# Shaping a minibinder against the bacterial toxin HicA

HicA sequence: MAGLMKILAKMKNEPANVRFSELVKICTHFFGKPRFSSSSHMIFKTPWHGDPRVNIQNSNGKAKTYQVKQVLTALEQLNNAKSMLDHEN

Starting binder sequence: SLGINLLIIRIMLRILVDFFRNDREPDAEELREMREILKRELRELRERLRNSDDEEERAIIRIYIRKLQRIIRRLDRKIAEAEEEEEEEEEEED

Backbone model:
């Protein structure tokens, strides 16, 4: 759990320095097992149709900056859907 | 930007709420790491509040400061419980 929180902070503060393995941990936790996985990229299911999609690529061990930002957008959409079902304060 | 800060905090809080409801008890060291991450986010929000002259922004920041303070207090209680359990296990193993 602390590891996921550290990665989230890194995605905010240093999106260009996120490793592919770190982004995989985030995506796996929030979206589950990928529907496609190879050494070069992974594709995750989302509970919605269409965009944003969760598709991430391994670039010499690092994640692509624009994909880190796309994952943040997908996390926002996921959180908004859960927020409608939760009683938050 | 403020929007990304608030998003990250919302996601972190969701992780912790789910963790407290359904996960295995982590050790005190992991709980301390989570607390330190949240304290850094709280410090950033407090700095942003001091520098903001937008009343809408200030109101939103205060809401998240209160949310962070509440979860940090809950973490502190969990850390104390985890430390007490570790002491009891060491005594029983003797």
């Amino acid at each position: 759990m602390a590891g996921l929180m550290k990665i989230l902070a890194k995605m905010k503060n240093e999106p260009a320095n996120v490793r592919f393995s770190e982004l995989v941990k985030i995506c796996t936790h929030f979206f589950g097992k990928p529907r496609f996985s190879s050494s070069s990229h992974m594709i995750f299911k989302t509970p919605w149709h269409g965009d944003p999609r969760v598709n991430i690529q391994n670039s010499n061990g690092k994640a692509k900056t624009y994909q880190v930002k796309q994952v943040l957008t997908a996390l926002e959409q996921l959180n908004n859907a859960k927020s409608m079902l939760d009683h938050e304060n | 930007s403020l929007g990304i800060n608030l998003l990250i905090i919302r996601i972190m809080l969701r992780i912790l709420v789910d963790f407290f409801r359904n996960d295995r008890e982590p050790d005190a060291e992991e709980l301390r790491e989570m607390r330190e991450i949240l304290k850094r986010e709280l410090r950033e929000l407090r700095e942003r509040l001091r520098n903001s002259d937008d009343e809408e922004e200030r109101a939103i920041i205060r809401i998240y400061i209160r949310k962070l303070q509440r979860i940090i207090r809950r973490l502190d209680r969990k850390i104390a419980e985890a430390e007490e359990e570790e002491e009891e296990e060491e005594e029983e193993e003797d």

Every structure and every change in binding described here is computed, not measured.

## The hydrophobic center and its borders

What does I15→A/M34→A, in binder helices 1 and 2, do to the starting design?

It is predicted to impair binding. Residue 15 loses the target's F30, and residue 34 loses the target's M1 and A2, suggesting that alanines leave this patch underfilled. The starting design remains the reference, the best design so far, on which each variant is built.

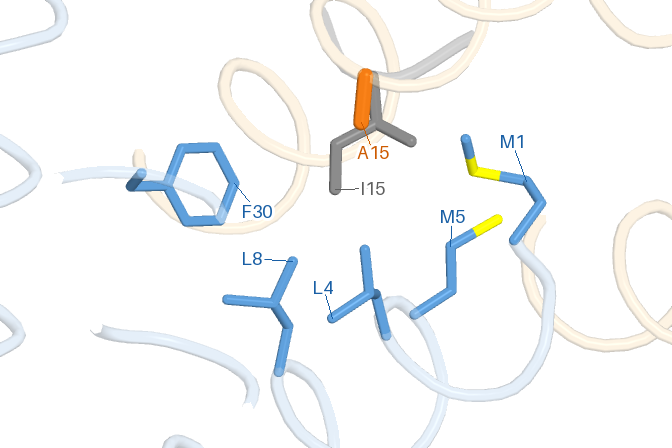
I15→A near target M1, M5 and F30, with the old side chain gray, the new one orange and target residues blue. Each close-up shows one of several predicted models, with close polar atoms joined by dashes; some don't hold up in repeat predictions, and the text doesn't count them.

How does M12→T/E33→Q fare?

A large loss is predicted. Binder M12 lies against HicA's M5, L8 and A9, whereas the shorter threonine reaches only M5. Neutral glutamine also gives up helix 2's salt bridge to target K6, so either mutation could be responsible.

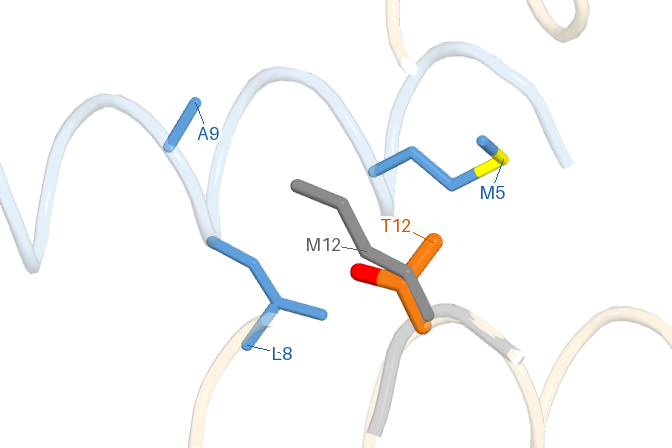
M12→T beside target M5, L8 and A9.

What follows from L16→W/R70→M?

Binding is predicted to suffer. Despite its size, tryptophan only grazes target M5, where leucine packed, and binder L38 loses that contact too. Position 70, on helix 3, has no stable partner on HicA in either form, so a poorly fitting ring is the likelier cause.

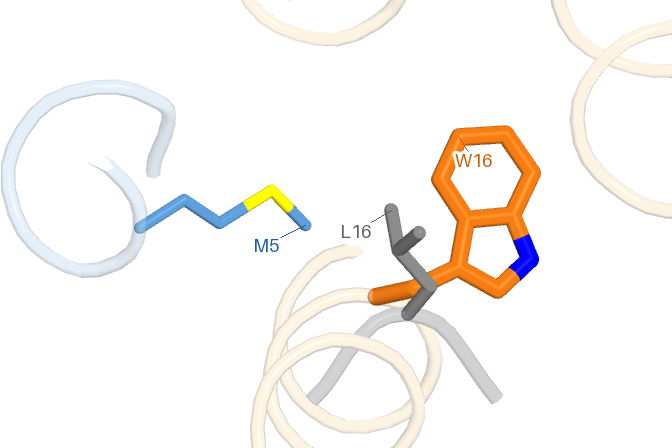
L16→W beside target M5.

What happens when helix 1 takes two aromatic residues, R10→Y/R14→W?

The result is a predicted loss. Tyrosine hydrogen-bonds to HicA's N79 and tryptophan rests against its F30 and K82, but the arginines' salt bridges to target E76 and D86 disappear. The new contacts apparently fail to compensate at this polar edge.

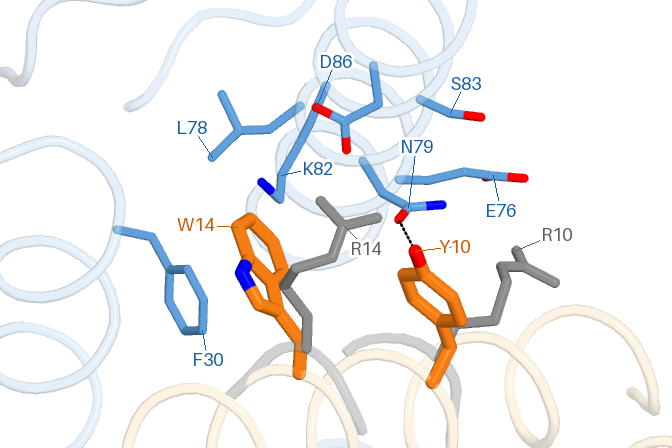
R10→Y/R14→W among target F30, E76, N79, K82 and D86.

What is the effect of M12→A/R14→G?

It is predicted to impair binding severely. Alanine keeps only target M5, and glycine abandons target N79, K82 and D86. The binder shifts, rearranging contacts along helix 1. Glycine may also loosen that helix.

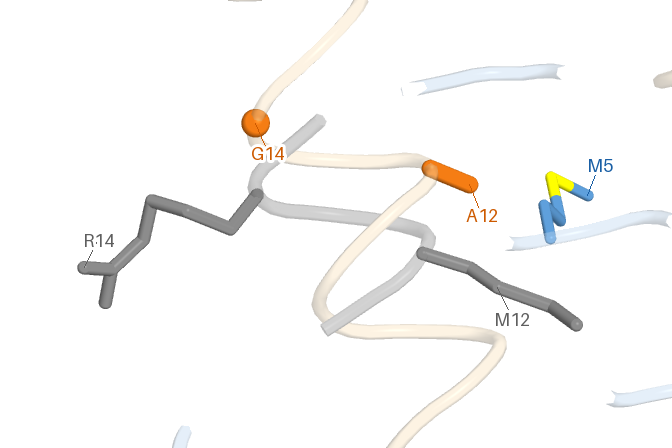
M12→A/R14→G near target M5, with the old binder laid onto the new pose.

How does I15→Q/E41→M compare with the reference?

It brings a large predicted loss. Glutamine still touches HicA's M1 and F30 and adds a hydrogen bond to its H29, but an amide may be costly in such oily surroundings. Meanwhile, methionine on helix 2 cannot keep the salt bridge to target K12.

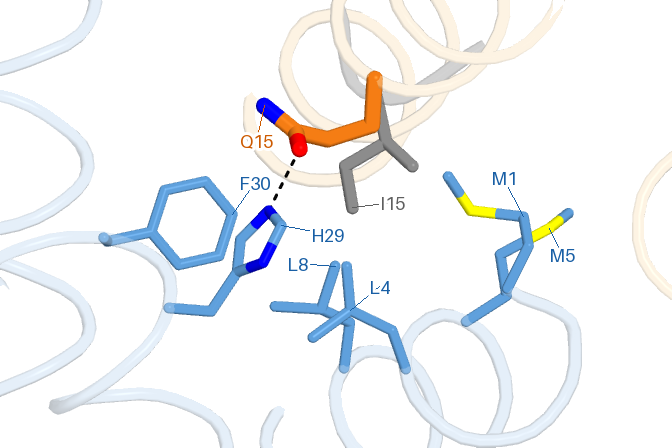
I15→Q near target M1, H29 and F30.

What comes of I37→N/E44→W, both on helix 2?

Predicted binding falls sharply. Asparagine keeps target M5 but loses target K6, and tryptophan forfeits the salt bridge to target K12. Neighboring contacts vanish too, including binder E33's salt bridge, and fresh ones from binder I15 and D18 seem insufficient to replace them.

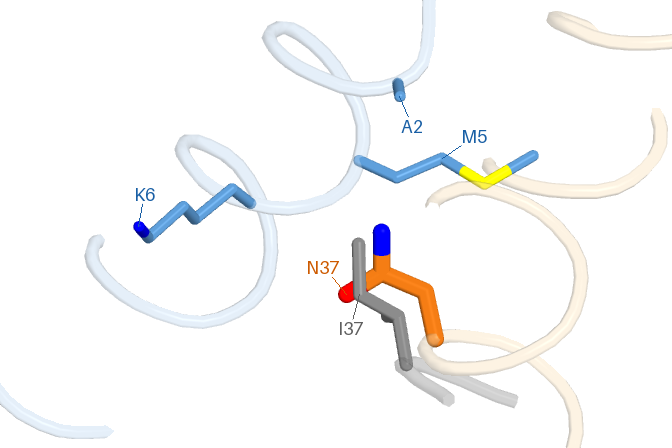
I37→N beside target A2, M5 and K6.

Where does L16→Q/M34→E leave the binder?

The predicted loss is large, and no reliable bound arrangement emerges. Both original side chains cover HicA's M5, with binder M34 also meeting its M1 and A2. Burying polar or charged groups there is probably unfavorable.

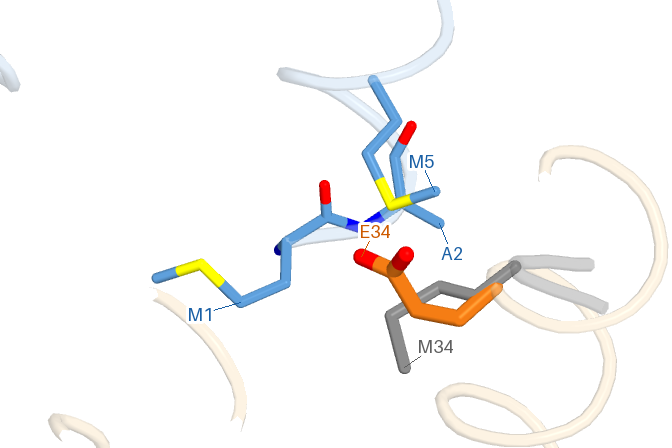
M34→E near target M1, A2 and M5, with the variant laid onto the earlier pose.

What does N5→D/M12→H do on helix 1?

It is predicted to impair binding greatly. Aspartate gains a salt bridge to target K12, and histidine hydrogen-bonds to the backbone of target M5 while losing target A9. A rigid, polar ring may fit this spot less well than flexible methionine.

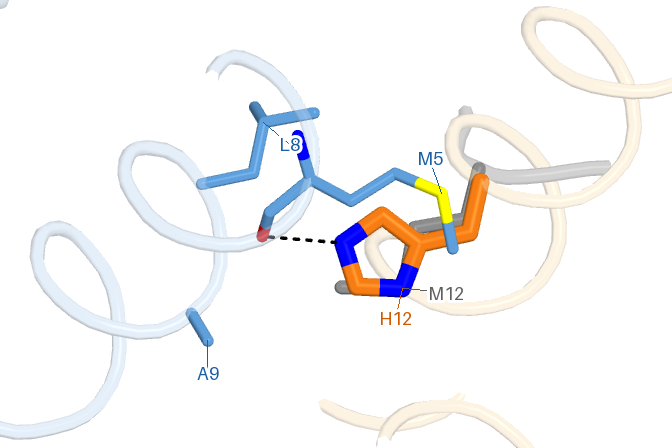
M12→H beside target M5, L8 and A9.

How does helix 2 respond to E30→Y/M34→W?

A large loss is predicted, with the binder's placement left uncertain. In the reference, binder E30 hydrogen-bonds to the backbone of HicA's M1 and A2, and binder M34 nestles alongside. Bulky rings may disrupt those bonds or crowd the target's N-terminus.

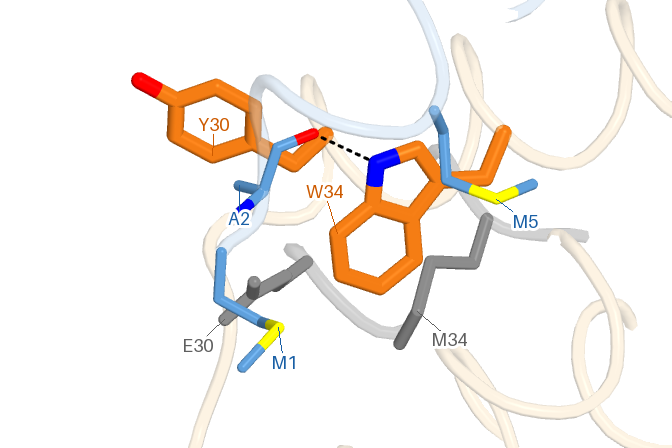
E30→Y/M34→W near target M1, A2 and M5.

## Along helix 1 and its neighbors

What is the outcome of I8→V/R10→Q?

Predicted binding is about the same, so the reference stays. Valine preserves isoleucine's packing against target L8 and K12. Glutamine drops the salt bridge to target E76 and merely brushes target N79, suggesting that this bridge is dispensable.

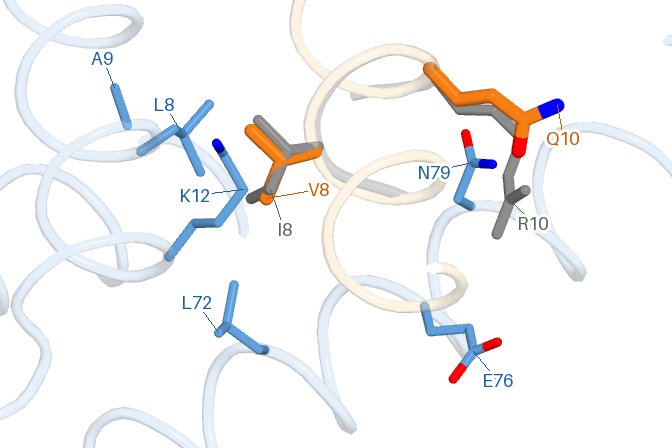
I8→V/R10→Q near target L8, K12, E76 and N79.

And I11→V/L16→I?

The prediction is essentially unchanged, and neither mutation is kept. Valine holds HicA's L8 and F30 but falls short of its L75, while isoleucine still covers target M5. Modest aliphatic swaps seem tolerable here.

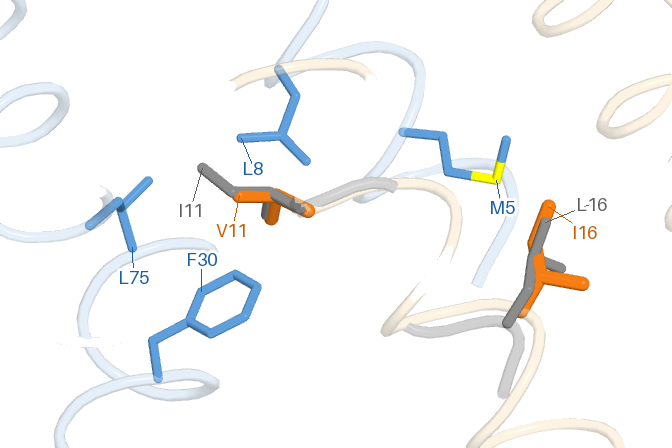
I11→V/L16→I near target M5, L8, F30 and L75.

What results from M12→K/R14→M?

The pair is predicted to impair binding heavily, and the complex cannot be modelled with confidence. Lysine would bring a charge to the nonpolar target residues M5, L8 and A9. Methionine at 14 cannot reproduce arginine's polar bonds to target N79 and D86.

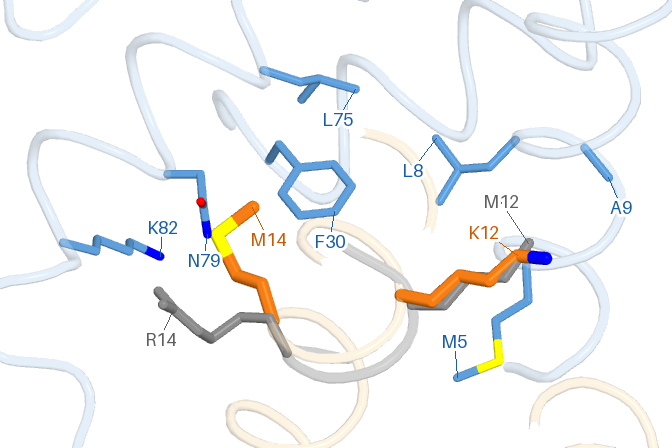
M12→K/R14→M near target M5, L8, A9, N79 and K82.

How does R14→S/E30→W turn out?

It gives a large predicted loss and no dependable pose. The original residues make polar bonds at separate sites, R14 with target N79 and D86, and E30 with HicA's N-terminal backbone. Losing either set could contribute.

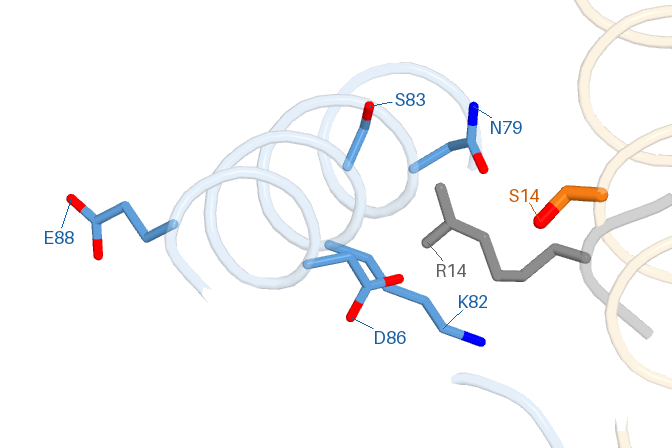
R14→S near target N79, K82 and D86.

What does F19→M/D94→Q change?

It is predicted to improve binding and becomes the reference. Phenylalanine packed against target M1, which methionine touches only lightly here, while residue 94, at the binder's tail, makes no lasting contact before or after. The contacts do not explain the gain.

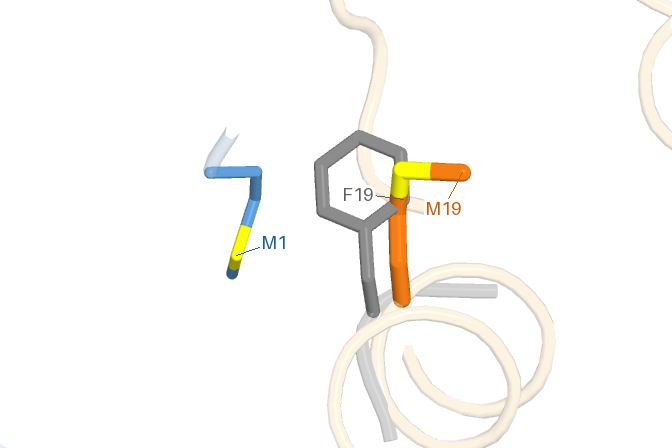
F19→M beside target M1.

Built on this reference, how does M12→L/M19→Y perform?

A large loss is predicted. Leucine keeps target M5 and L8 but misses A9, and tyrosine restores an aromatic contact with target M1. Binder L7 and R10 also lose target L72 and E76, respectively. Hydrophobicity alone may not suffice at 12, although tyrosine could share the blame.

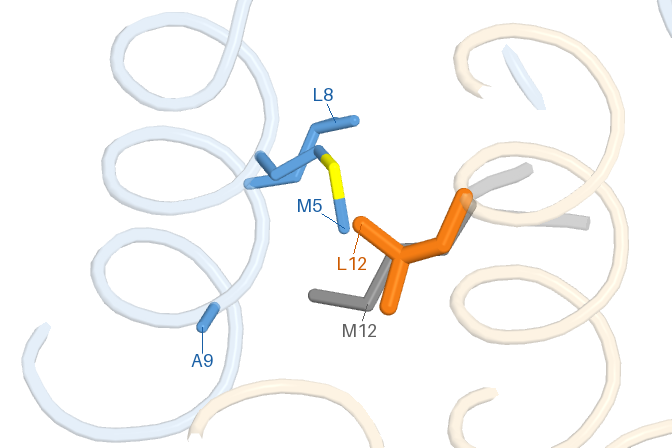
M12→L beside target M5, L8 and A9.

What about N5→S/I11→L?

This is a predicted gain, and both mutations enter the reference. Serine eases away from target K12, against which asparagine was packing. Leucine meets the same target residues as isoleucine, L8, F30 and L75. Its different branching may fit them better, but neither mutation is tested alone.

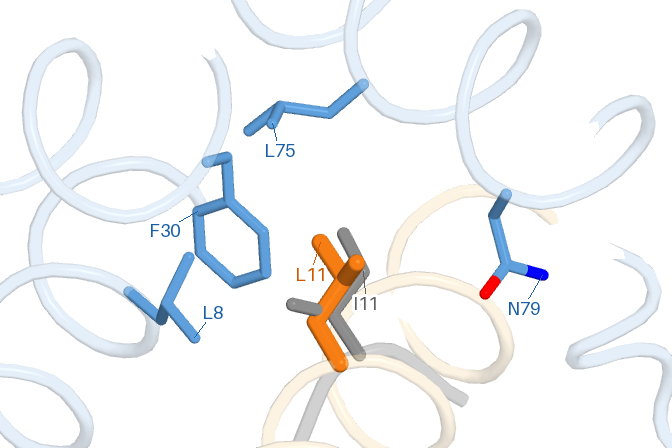
I11→L among target L8, F30, L75 and N79.

What happens with L11→A/E33→A?

The variant is predicted to impair binding and is set aside. Alanine at 11 no longer reaches target L75, and alanine at 33 loses the salt bridge to target K6. The earlier valine variant also lost L75 without evident cost, so the missing bridge or the deeper truncation may matter more.

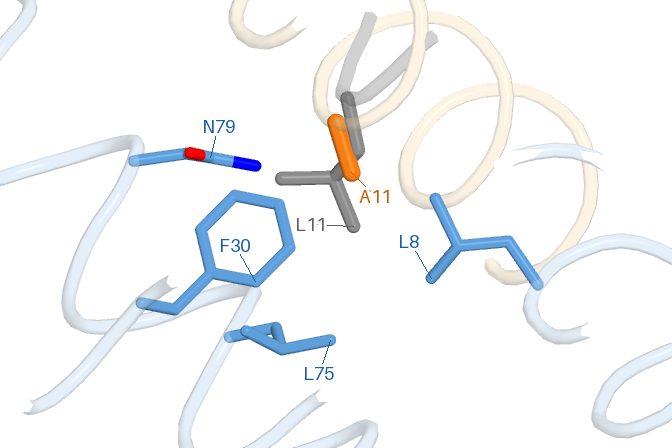
L11→A among target L8, F30, L75 and N79.

How does I8→V/E87→G compare?

Predicted binding holds roughly level, leaving the reference in place. Valine again retains target L8 and K12, and position 87, on helix 3, has no persistent contact with HicA either way.

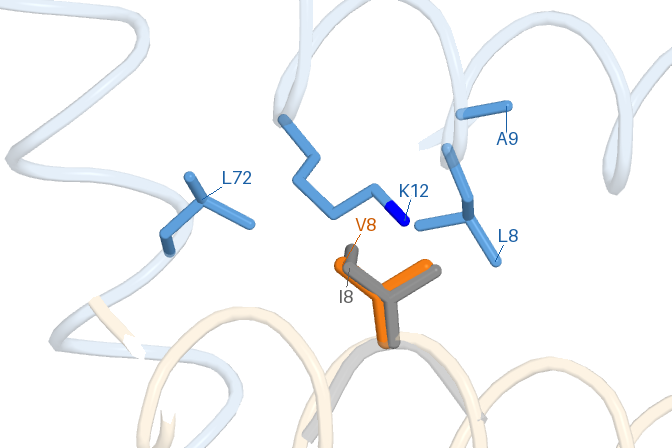
I8→V near target L8, A9, K12 and L72.

## The whole interface

The best design carries N5→S/I11→L/F19→M/D94→Q and is predicted to bind better than the start, with a confidently modelled interface.

Its sequence: SLGISLLIIRLMLRILVDMFRNDREPDAEELREMREILKRELRELRERLRNSDDEEERAIIRIYIRKLQRIIRRLDRKIAEAEEEEEEEEEEEQ

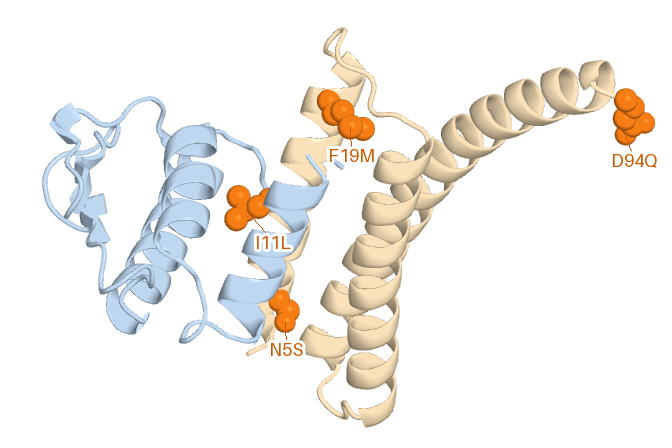
The final complex, with HicA pale blue, the binder pale orange and side chains that differ from the start as orange spheres.

The predictions favor a nonpolar face over HicA's M1, M5, L8, F30 and L75, supplied by binder L11, M12, I15, L16, M34, I37 and L38. Methionine looks especially worth keeping at 12: every variant replacing it shows a large predicted loss, though each carries a second mutation. Positions 8, 11 and 16 accept modest aliphatic swaps, and the favored design has flexible methionine at 19 and small serine at 5.

Around that face, the predictions favor acidic residues on helix 2: E30 at HicA's N-terminal backbone, E33 opposite its K6, and E41 and E44 opposite its K12. The case for binder R10 and R14 is weaker, since neither is among the final model's main contacts.

As far as paired mutations can show, the changes to avoid are shrinking central side chains to alanine, making them polar or charged, and putting bulky rings at 16, 30 or 34. An added hydrogen bond or salt bridge does not appear to repay the loss of well-fitted hydrophobic packing.